# Mutating an antibody Fv against acylphosphatase

The surface covered on acylphosphatase from *Thermogymnomonas acidicola* combines helices, loops and a C-terminal strand, mixing charged and hydrophobic side chains. All structures and shifts in binding described here are computed, and none has been checked by measurement.

Target: MGMKSYRVRFFGRVQGVNFRRSTADMARRLGVRGWVMNMPDGSVEALLQGPEERVRELVDYCRTSIRLASVTRVQLEEVEAEEFMDFTVRL

Starting Fv: VH: EVQLQQSGPELVKPGASVKISCKASGYTFTDYYMHWVKQSHGKSLEWVGYTFLRVNYRGYNQKFKSKATLTLDNSSRTAYMELRSLTSEDSAVYYCVRKNNGRDGFALAYWGQGTTLTVSS VL: DIKMTQSPSSMYASLGERVTITCKASQGINNYVSWFQQKPGKSPKTLIYRTSNLADGVPSRFSGSGSGQDYSLTISSLEYEDMGIYYCLQAYLAPATFGAGTKLELK

Modelled complex:
Amino acid sequence: MGMKSYRVRFFGRVQGVNFRRSTADMARRLGVRGWVMNMPDGSVEALLQGPEERVRELVDYCRTSIRLASVTRVQLEEVEAEEFMDFTVRL
Amino acid sequence: EVQLQQSGPELVKPGASVKISCKASGYTFTDYYMHWVKQSHGKSLEWVGYTFLRVNYRGYNQKFKSKATLTLDNSSRTAYMELRSLTSEDSAVYYCVRKNNGRDGFALAYWGQGTTLTVSS
Amino acid sequence: DIKMTQSPSSMYASLGERVTITCKASQGINNYVSWFQQKPGKSPKTLIYRTSNLADGVPSRFSGSGSGQDYSLTISSLEYEDMGIYYCLQAYLAPATFGAGTKLELK
Repeated sequence: MGMKSYRVRFFGRVQGVNFRRSTADMARRLGVRGWVMNMPDGSVEALLQGPEERVRELVDYCRTSIRLASVTRVQLEEVEAEEFMDFTVRL
Repeated sequence: EVQLQQSGPELVKPGASVKISCKASGYTFTDYYMHWVKQSHGKSLEWVGYTFLRVNYRGYNQKFKSKATLTLDNSSRTAYMELRSLTSEDSAVYYCVRKNNGRDGFALAYWGQGTTLTVSS
Repeated sequence: DIKMTQSPSSMYASLGERVTITCKASQGINNYVSWFQQKPGKSPKTLIYRTSNLADGVPSRFSGSGSGQDYSLTISSLEYEDMGIYYCLQAYLAPATFGAGTKLELK
């Protein structure tokens, strides 16, 4: 059971719509660690740490299930990263 | 009432293994991380690792990865830490600690009473 | 690993005195700091988590503050039961790491 890290970028109407909080709540439920933050270009970036299937489940939730959000594109890339102890909403 | 009851003191010889237990009550065992902490010489605290039964996770401080094995038994609501190939450096008090859930961040809220391990020739 | 440098290692203080203990992290830890009190022969007791949140049952004379790399625990008016050893913990990145402790003794 390998902990892997993924950098993910969500594009669309994703800021000001409770996206980061909804992502963090679901991440904690799924046991995914890392962080999520707003980016200056209006996108949301996350580092998601967990088994690939849990990370993909979280990404699918964020893409389809956050009521006020509208995700138009997602970029996902496996990366090397330090292991986080929890899931954090960043400034 | 959340309670963590640990097994009693152990006096063992170098080279042996020991399995310390931590019986949980007062909450839904599968829903919370259980962490383990080592305290050497009554002062120095070190994080050993965790288990999380809901998603069948366990993780280790790299320093302890070859020394400790963390397991869970949901039917008995008991967490275990096995320490192998014991040396005098393993003599310490070991705590299990339940992490609270929530948006308030990482909170080690409920501590077991500690298990004293003495490794002596 | 993130190092937590805790100061002072020990101190004497009088009843009613304002006491401040500090921890400096070797990098930013996004407020993921907890504080613990330990009395002789007892398990650690959690006082503060996430920098400033008071744990259940902890007296309001305890408070925490800080950001970035610099964090502190304050006892506004020292009482007899506050003697013991105090520890900080960062739990931002694995492995979680503790400060070396501050022994608080009555003057």

Numbering is sequential along each chain. H: and L: mark the binder's heavy and light chains; unprefixed residues are the target's. Each candidate is built on and compared with the reference, the best design so far.

## 1. H:F52V/H:N56L

In CDR-H2, H:F52 rests on G31 and H:N56 grazes M1. Predicted affinity is essentially unchanged, and neither mutation is kept. Valine still reaches G31, suggesting that this contact needs no ring, while leucine finds no steady partner.

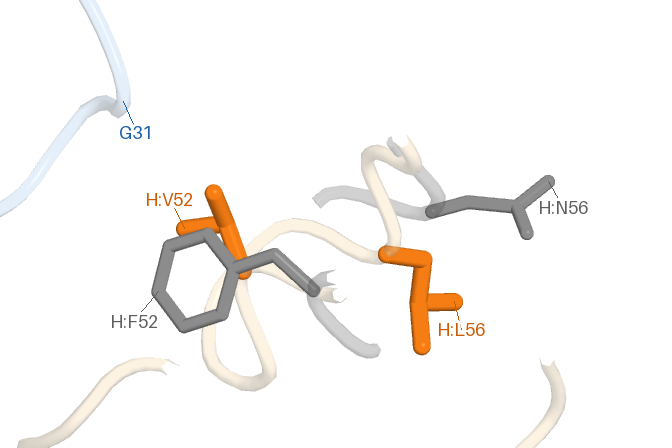
H:F52V/H:N56L near G31, with old side chains gray, new ones orange and target residues blue. The close-ups each come from a single predicted structure, whose polar contacts are dashed; some don't hold up in repeat predictions, and the text doesn't count them.

## 2. L:Y32W

L:Y32, in CDR-L1, lies against D86 and T88. Tryptophan is expected to leave affinity about level, so the reference stands. The larger ring covers the same residues, apparently adding nothing.

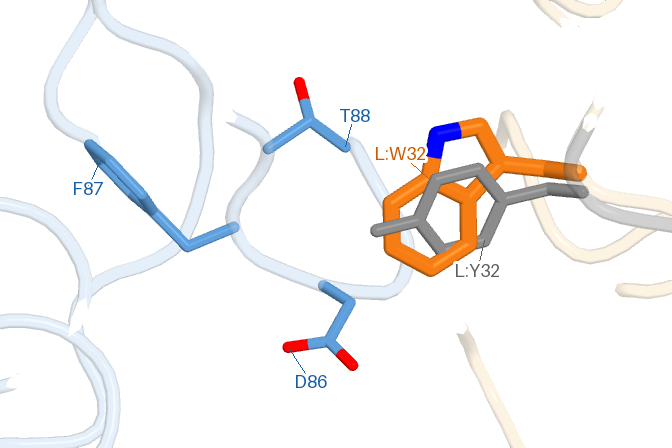
L:Y32W beside D86, F87 and T88.

## 3. L:N30S

L:N30, also in CDR-L1, brushes T88 and V89. The model finds serine about as likely to bind, and it is not retained. Those faint contacts disappear, implying that they contribute little.

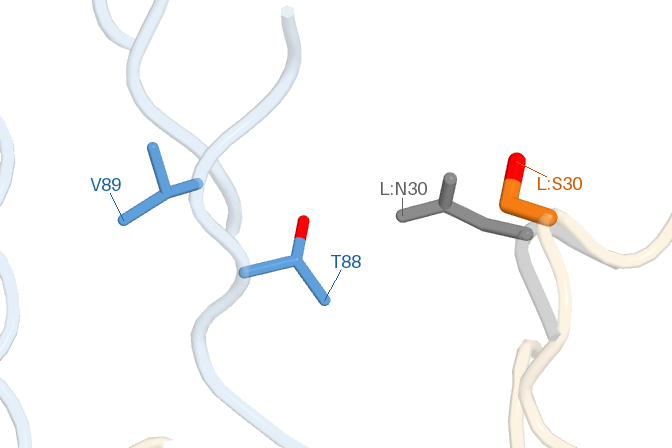
L:N30S near T88 and V89.

## 4. H:Y50K/H:V55L

In CDR-H2, H:Y50 packs against and hydrogen-bonds to R33, while H:V55 meets R54. Predicted affinity is far lower, and the pair is discarded. No reliable binding arrangement emerges. Lysine could repel R33, or leucine could crowd R54.

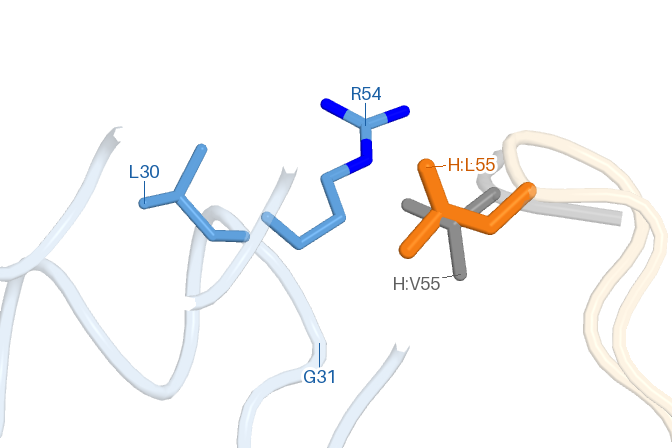
H:V55L, overlaid on the earlier pose, with L30, G31 and R54.

## 5. H:R103K/L:Y32R/L:A94G

H:R103 (CDR-H3) forms a salt bridge with D25 and lies against the like-charged R21. L:Y32 covers D86 and T88, while L:A94 (CDR-L3) contacts E83 and M85, bonding backbone to backbone with E83. By the model, this candidate is much less likely to bind, and it is dropped. Its placement is uncertain; glycine may loosen CDR-L3, but no mutation is isolated.

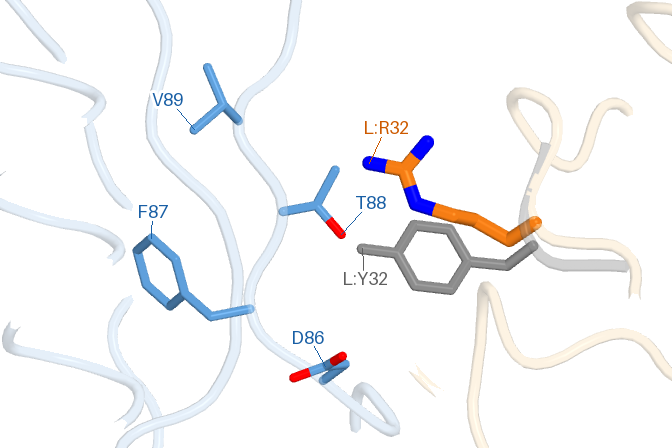
L:Y32R, superimposed on the earlier pose, near D86, F87, T88 and V89.

## 6. L:Y32F/L:A91H/L:L93F

L:Y32 changes alongside two CDR-L3 residues: L:A91, which skims M85, and L:L93, which sits on E82 and F84. Together these mutations are expected to reduce affinity and are set aside. L:F32 keeps T88 but loses D86, and the others retain their partners. Added bulk in CDR-L3 may fit poorly.

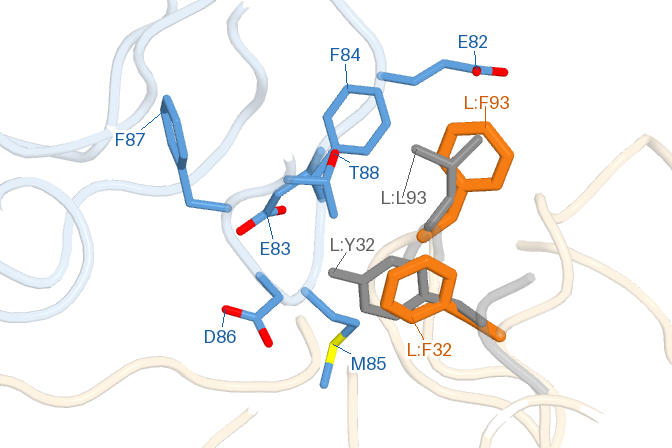
L:L93F/L:Y32F along E82 to T88.

## 7. H:R58L/H:K99A/H:G102E

H:R58 (CDR-H2) has no steady partner; in CDR-H3, H:K99 grazes D86 and H:G102 grazes R28. Predicted affinity is lower, so the reference remains. Glutamate forms no salt bridge with R28, and alanine loses D86. Removing a positive charge near that aspartate may contribute.

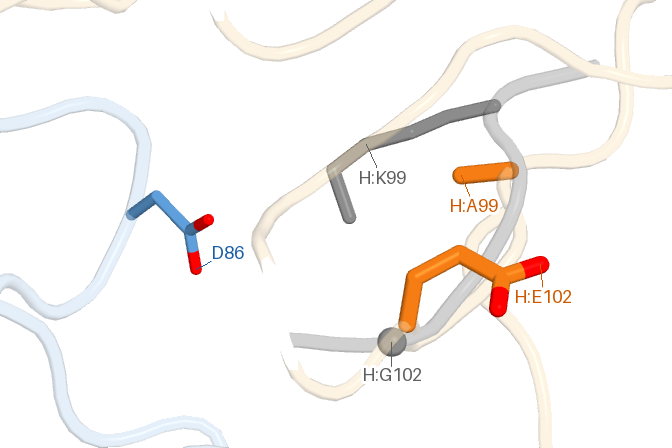
H:G102E/H:K99A with D86.

## 8. H:Y57F/L:Y92H/L:L93Q

H:Y57 (CDR-H2) rests on M3 and P51. In CDR-L3, L:Y92 packs against F84 and hydrogen-bonds to R90 and the M85 backbone, while L:L93 covers E82 and F84. The model rates this candidate less likely to bind, and it is abandoned. Its position cannot be settled, though weaker hydrophobic cover of F84 is a possible cause.

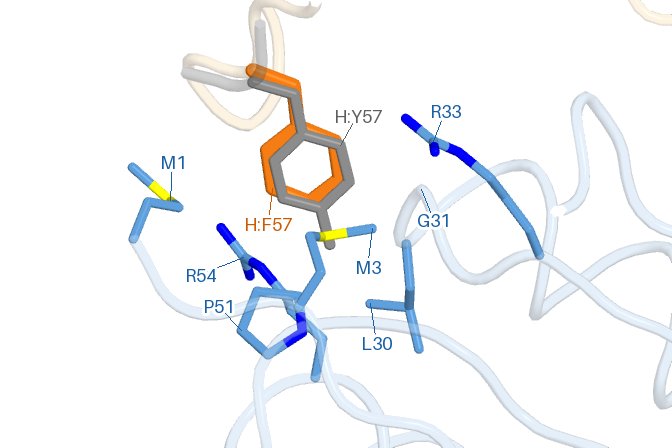
H:Y57F among M1, M3, L30, G31, R33, P51 and R54.

## 9. H:Y57G/H:N100D

H:Y57 contacts M3 and P51, whereas H:N100 (CDR-H3) makes no lasting contact. Predicted affinity is higher, making this the reference. Neither new residue steadily touches the target, but H:D104 gains a salt bridge with R28 and L:A91 settles onto M85. The benefit may come indirectly, through repositioned loops.

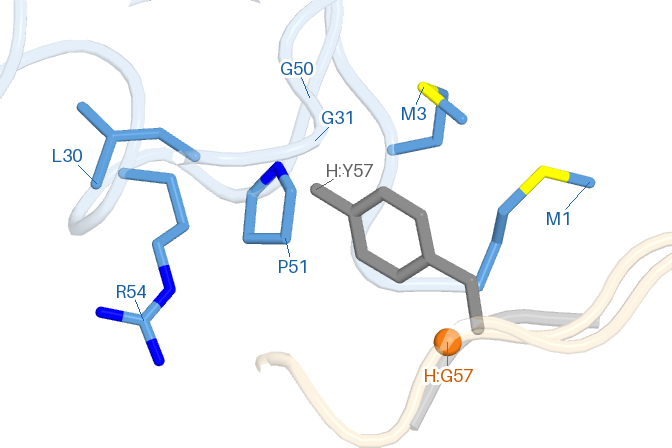
H:Y57G near M1, M3, L30, G31, G50, P51 and R54.

## 10. H:Y33E

H:Y33, in CDR-H1, only brushes G31. Glutamate is expected to enhance affinity and is carried forward. It forms a salt bridge with R33, which probably explains the gain and outweighs the new proximity of the positive H:K99 to that arginine.

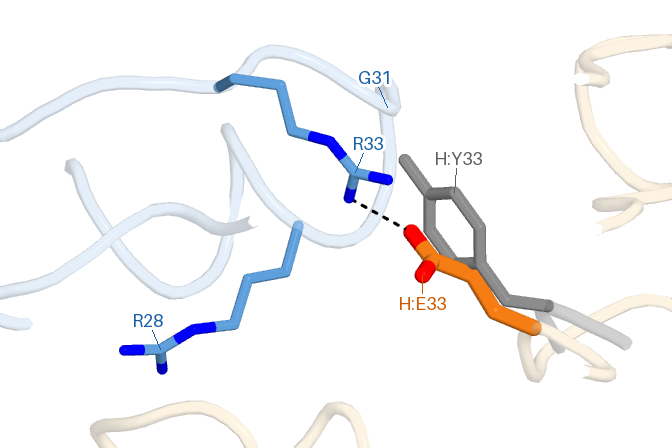
H:Y33E with R28, G31 and R33.

## 11. H:G57L/H:R58T/L:N30D

H:G57 and H:R58 lack steady partners, and L:N30 now lightly touches R90. By the model, the candidate is more likely to bind, and all three mutations are adopted. Leucine packs against G31 and P51, aspartate pairs with R90, and threonine remains unengaged. Either new interaction could compensate for a lost hydrogen bond between L:R50 and the V89 backbone.

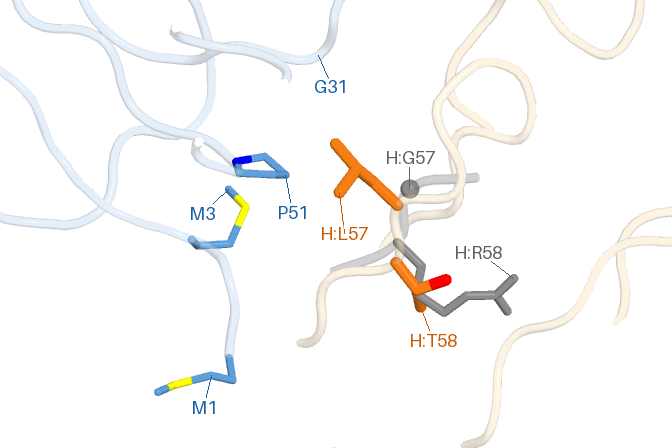
H:G57L/H:R58T near M1, M3, G31 and P51.

## 12. H:R103K/L:L93Y/L:A94I

H:R103 now skims R28; L:L93 and L:A94 together cover E82 through M85. Predicted affinity is lower, leaving the reference in place. Local contacts survive and isoleucine adds F84, but the salt bridge from L:D30 to R90 disappears. Larger CDR-L3 residues may shift the light chain.

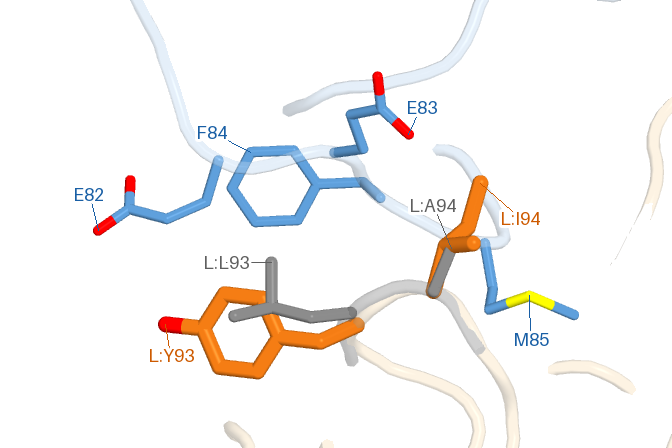
L:L93Y/L:A94I against E82, E83, F84 and M85.

## 13. H:G105M/H:F106N

In CDR-H3, H:G105 grazes D86, while H:F106 packs against M85 and D86 and hydrogen-bonds to D86 through its backbone. The pair is expected to reduce affinity and is not kept. Methionine finds no partner, and asparagine retains only the D86 packing. Despite new contacts elsewhere, the R28 and R90 salt bridges are lost. A small polar side chain probably covers M85 poorly.

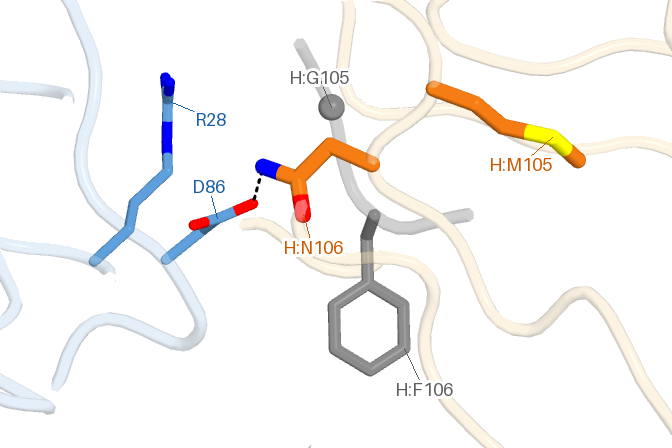
H:F106N/H:G105M with R28 and D86, the old binder overlaid on the new pose.

## 14. H:G102T/L:Y32N

H:G102 now has no steady contact, and L:Y32 lies on T88. Predicted affinity is higher, and this becomes the reference. Threonine stays unengaged and asparagine only brushes T88. However, the H:R103 backbone bonds to R28, and L:R50 trades its T88 hydrogen bond for packing there and a bond to the V89 backbone. Either mutation may help by rearranging its neighbors.

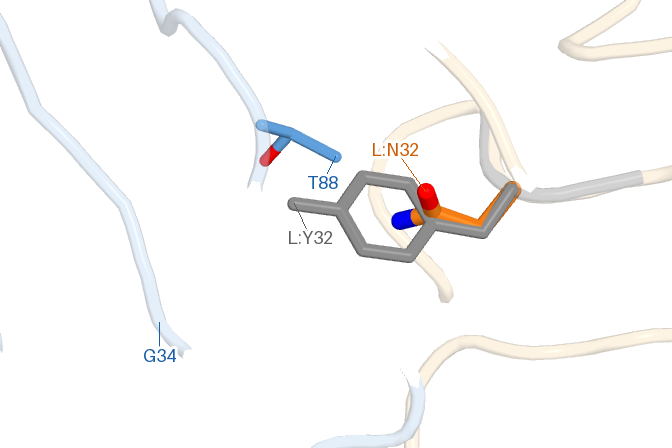
L:Y32N near G34 and T88.

## 15. H:V55N/L:R50V

H:V55 packs against L30 and R54, while L:R50 (CDR-L2) holds T88 and V89. The model judges this candidate less likely to bind, so the reference is retained. Asparagine keeps R54 and hydrogen-bonds to the L30 and G31 backbones, but valine loses contact with the strand. The R28 and R90 salt bridges also vanish, and these losses plausibly outweigh the new bonds.

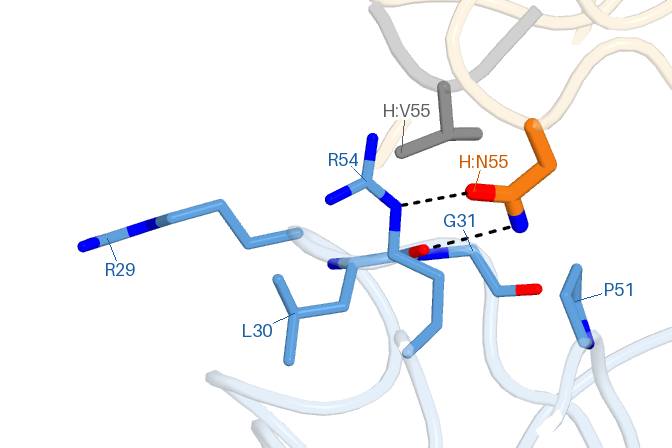
H:V55N among R29, L30, G31, P51 and R54.

## What the target asks of a binder

Candidate 14 is the best design, with far higher predicted affinity than the start and a confidently modelled interface. It carries H:Y33E/H:Y57L/H:R58T/H:N100D/H:G102T/L:N30D/L:Y32N.

Final Fv: VH: EVQLQQSGPELVKPGASVKISCKASGYTFTDYEMHWVKQSHGKSLEWVGYTFLRVNLTGYNQKFKSKATLTLDNSSRTAYMELRSLTSEDSAVYYCVRKDNTRDGFALAYWGQGTTLTVSS VL: DIKMTQSPSSMYASLGERVTITCKASQGIDNNVSWFQQKPGKSPKTLIYRTSNLADGVPSRFSGSGSGQDYSLTISSLEYEDMGIYYCLQAYLAPATFGAGTKLELK

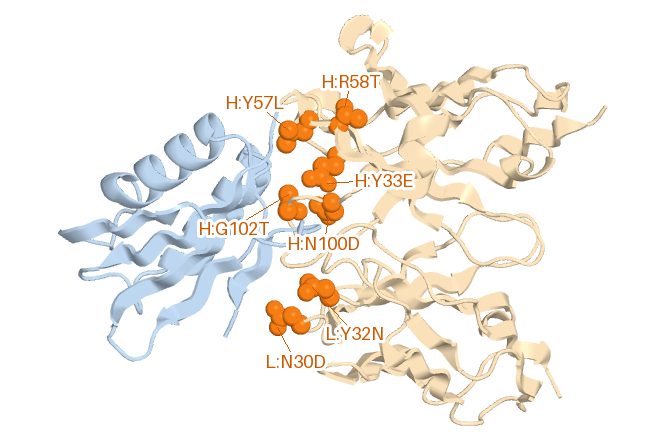
The final complex, with the target pale blue, the binder pale orange and side chains differing from the start as orange spheres.

The predictions favor acidic side chains facing the target's arginines: H:E33 at R33, H:D104 at R28 and L:D30 at R90. Only the first is supported by a single mutation. Basic residues serve along the C-terminal segment, with H:K99 pairing with D86 and L:R50 holding T88 and V89.

They also favor hydrophobic cover of M85 by H:W47, H:F106, L:A91, L:A94 and L:A96, and of F84 by L:Y92 and L:L93, secured by backbone bonds from CDR-L3 to E83 and M85. Nonpolar H:F52, H:V55 and H:L57 suit the patch around G31, P51 and R54, whereas L:32 needs no aromatic ring.

The predictions argue against enlarging CDR-L3 side chains, placing polar residues over F84 or M85, putting lysine at H:50 beside R33, and removing the charges of H:K99 or L:R50, although each warning rests on mutations made in combination.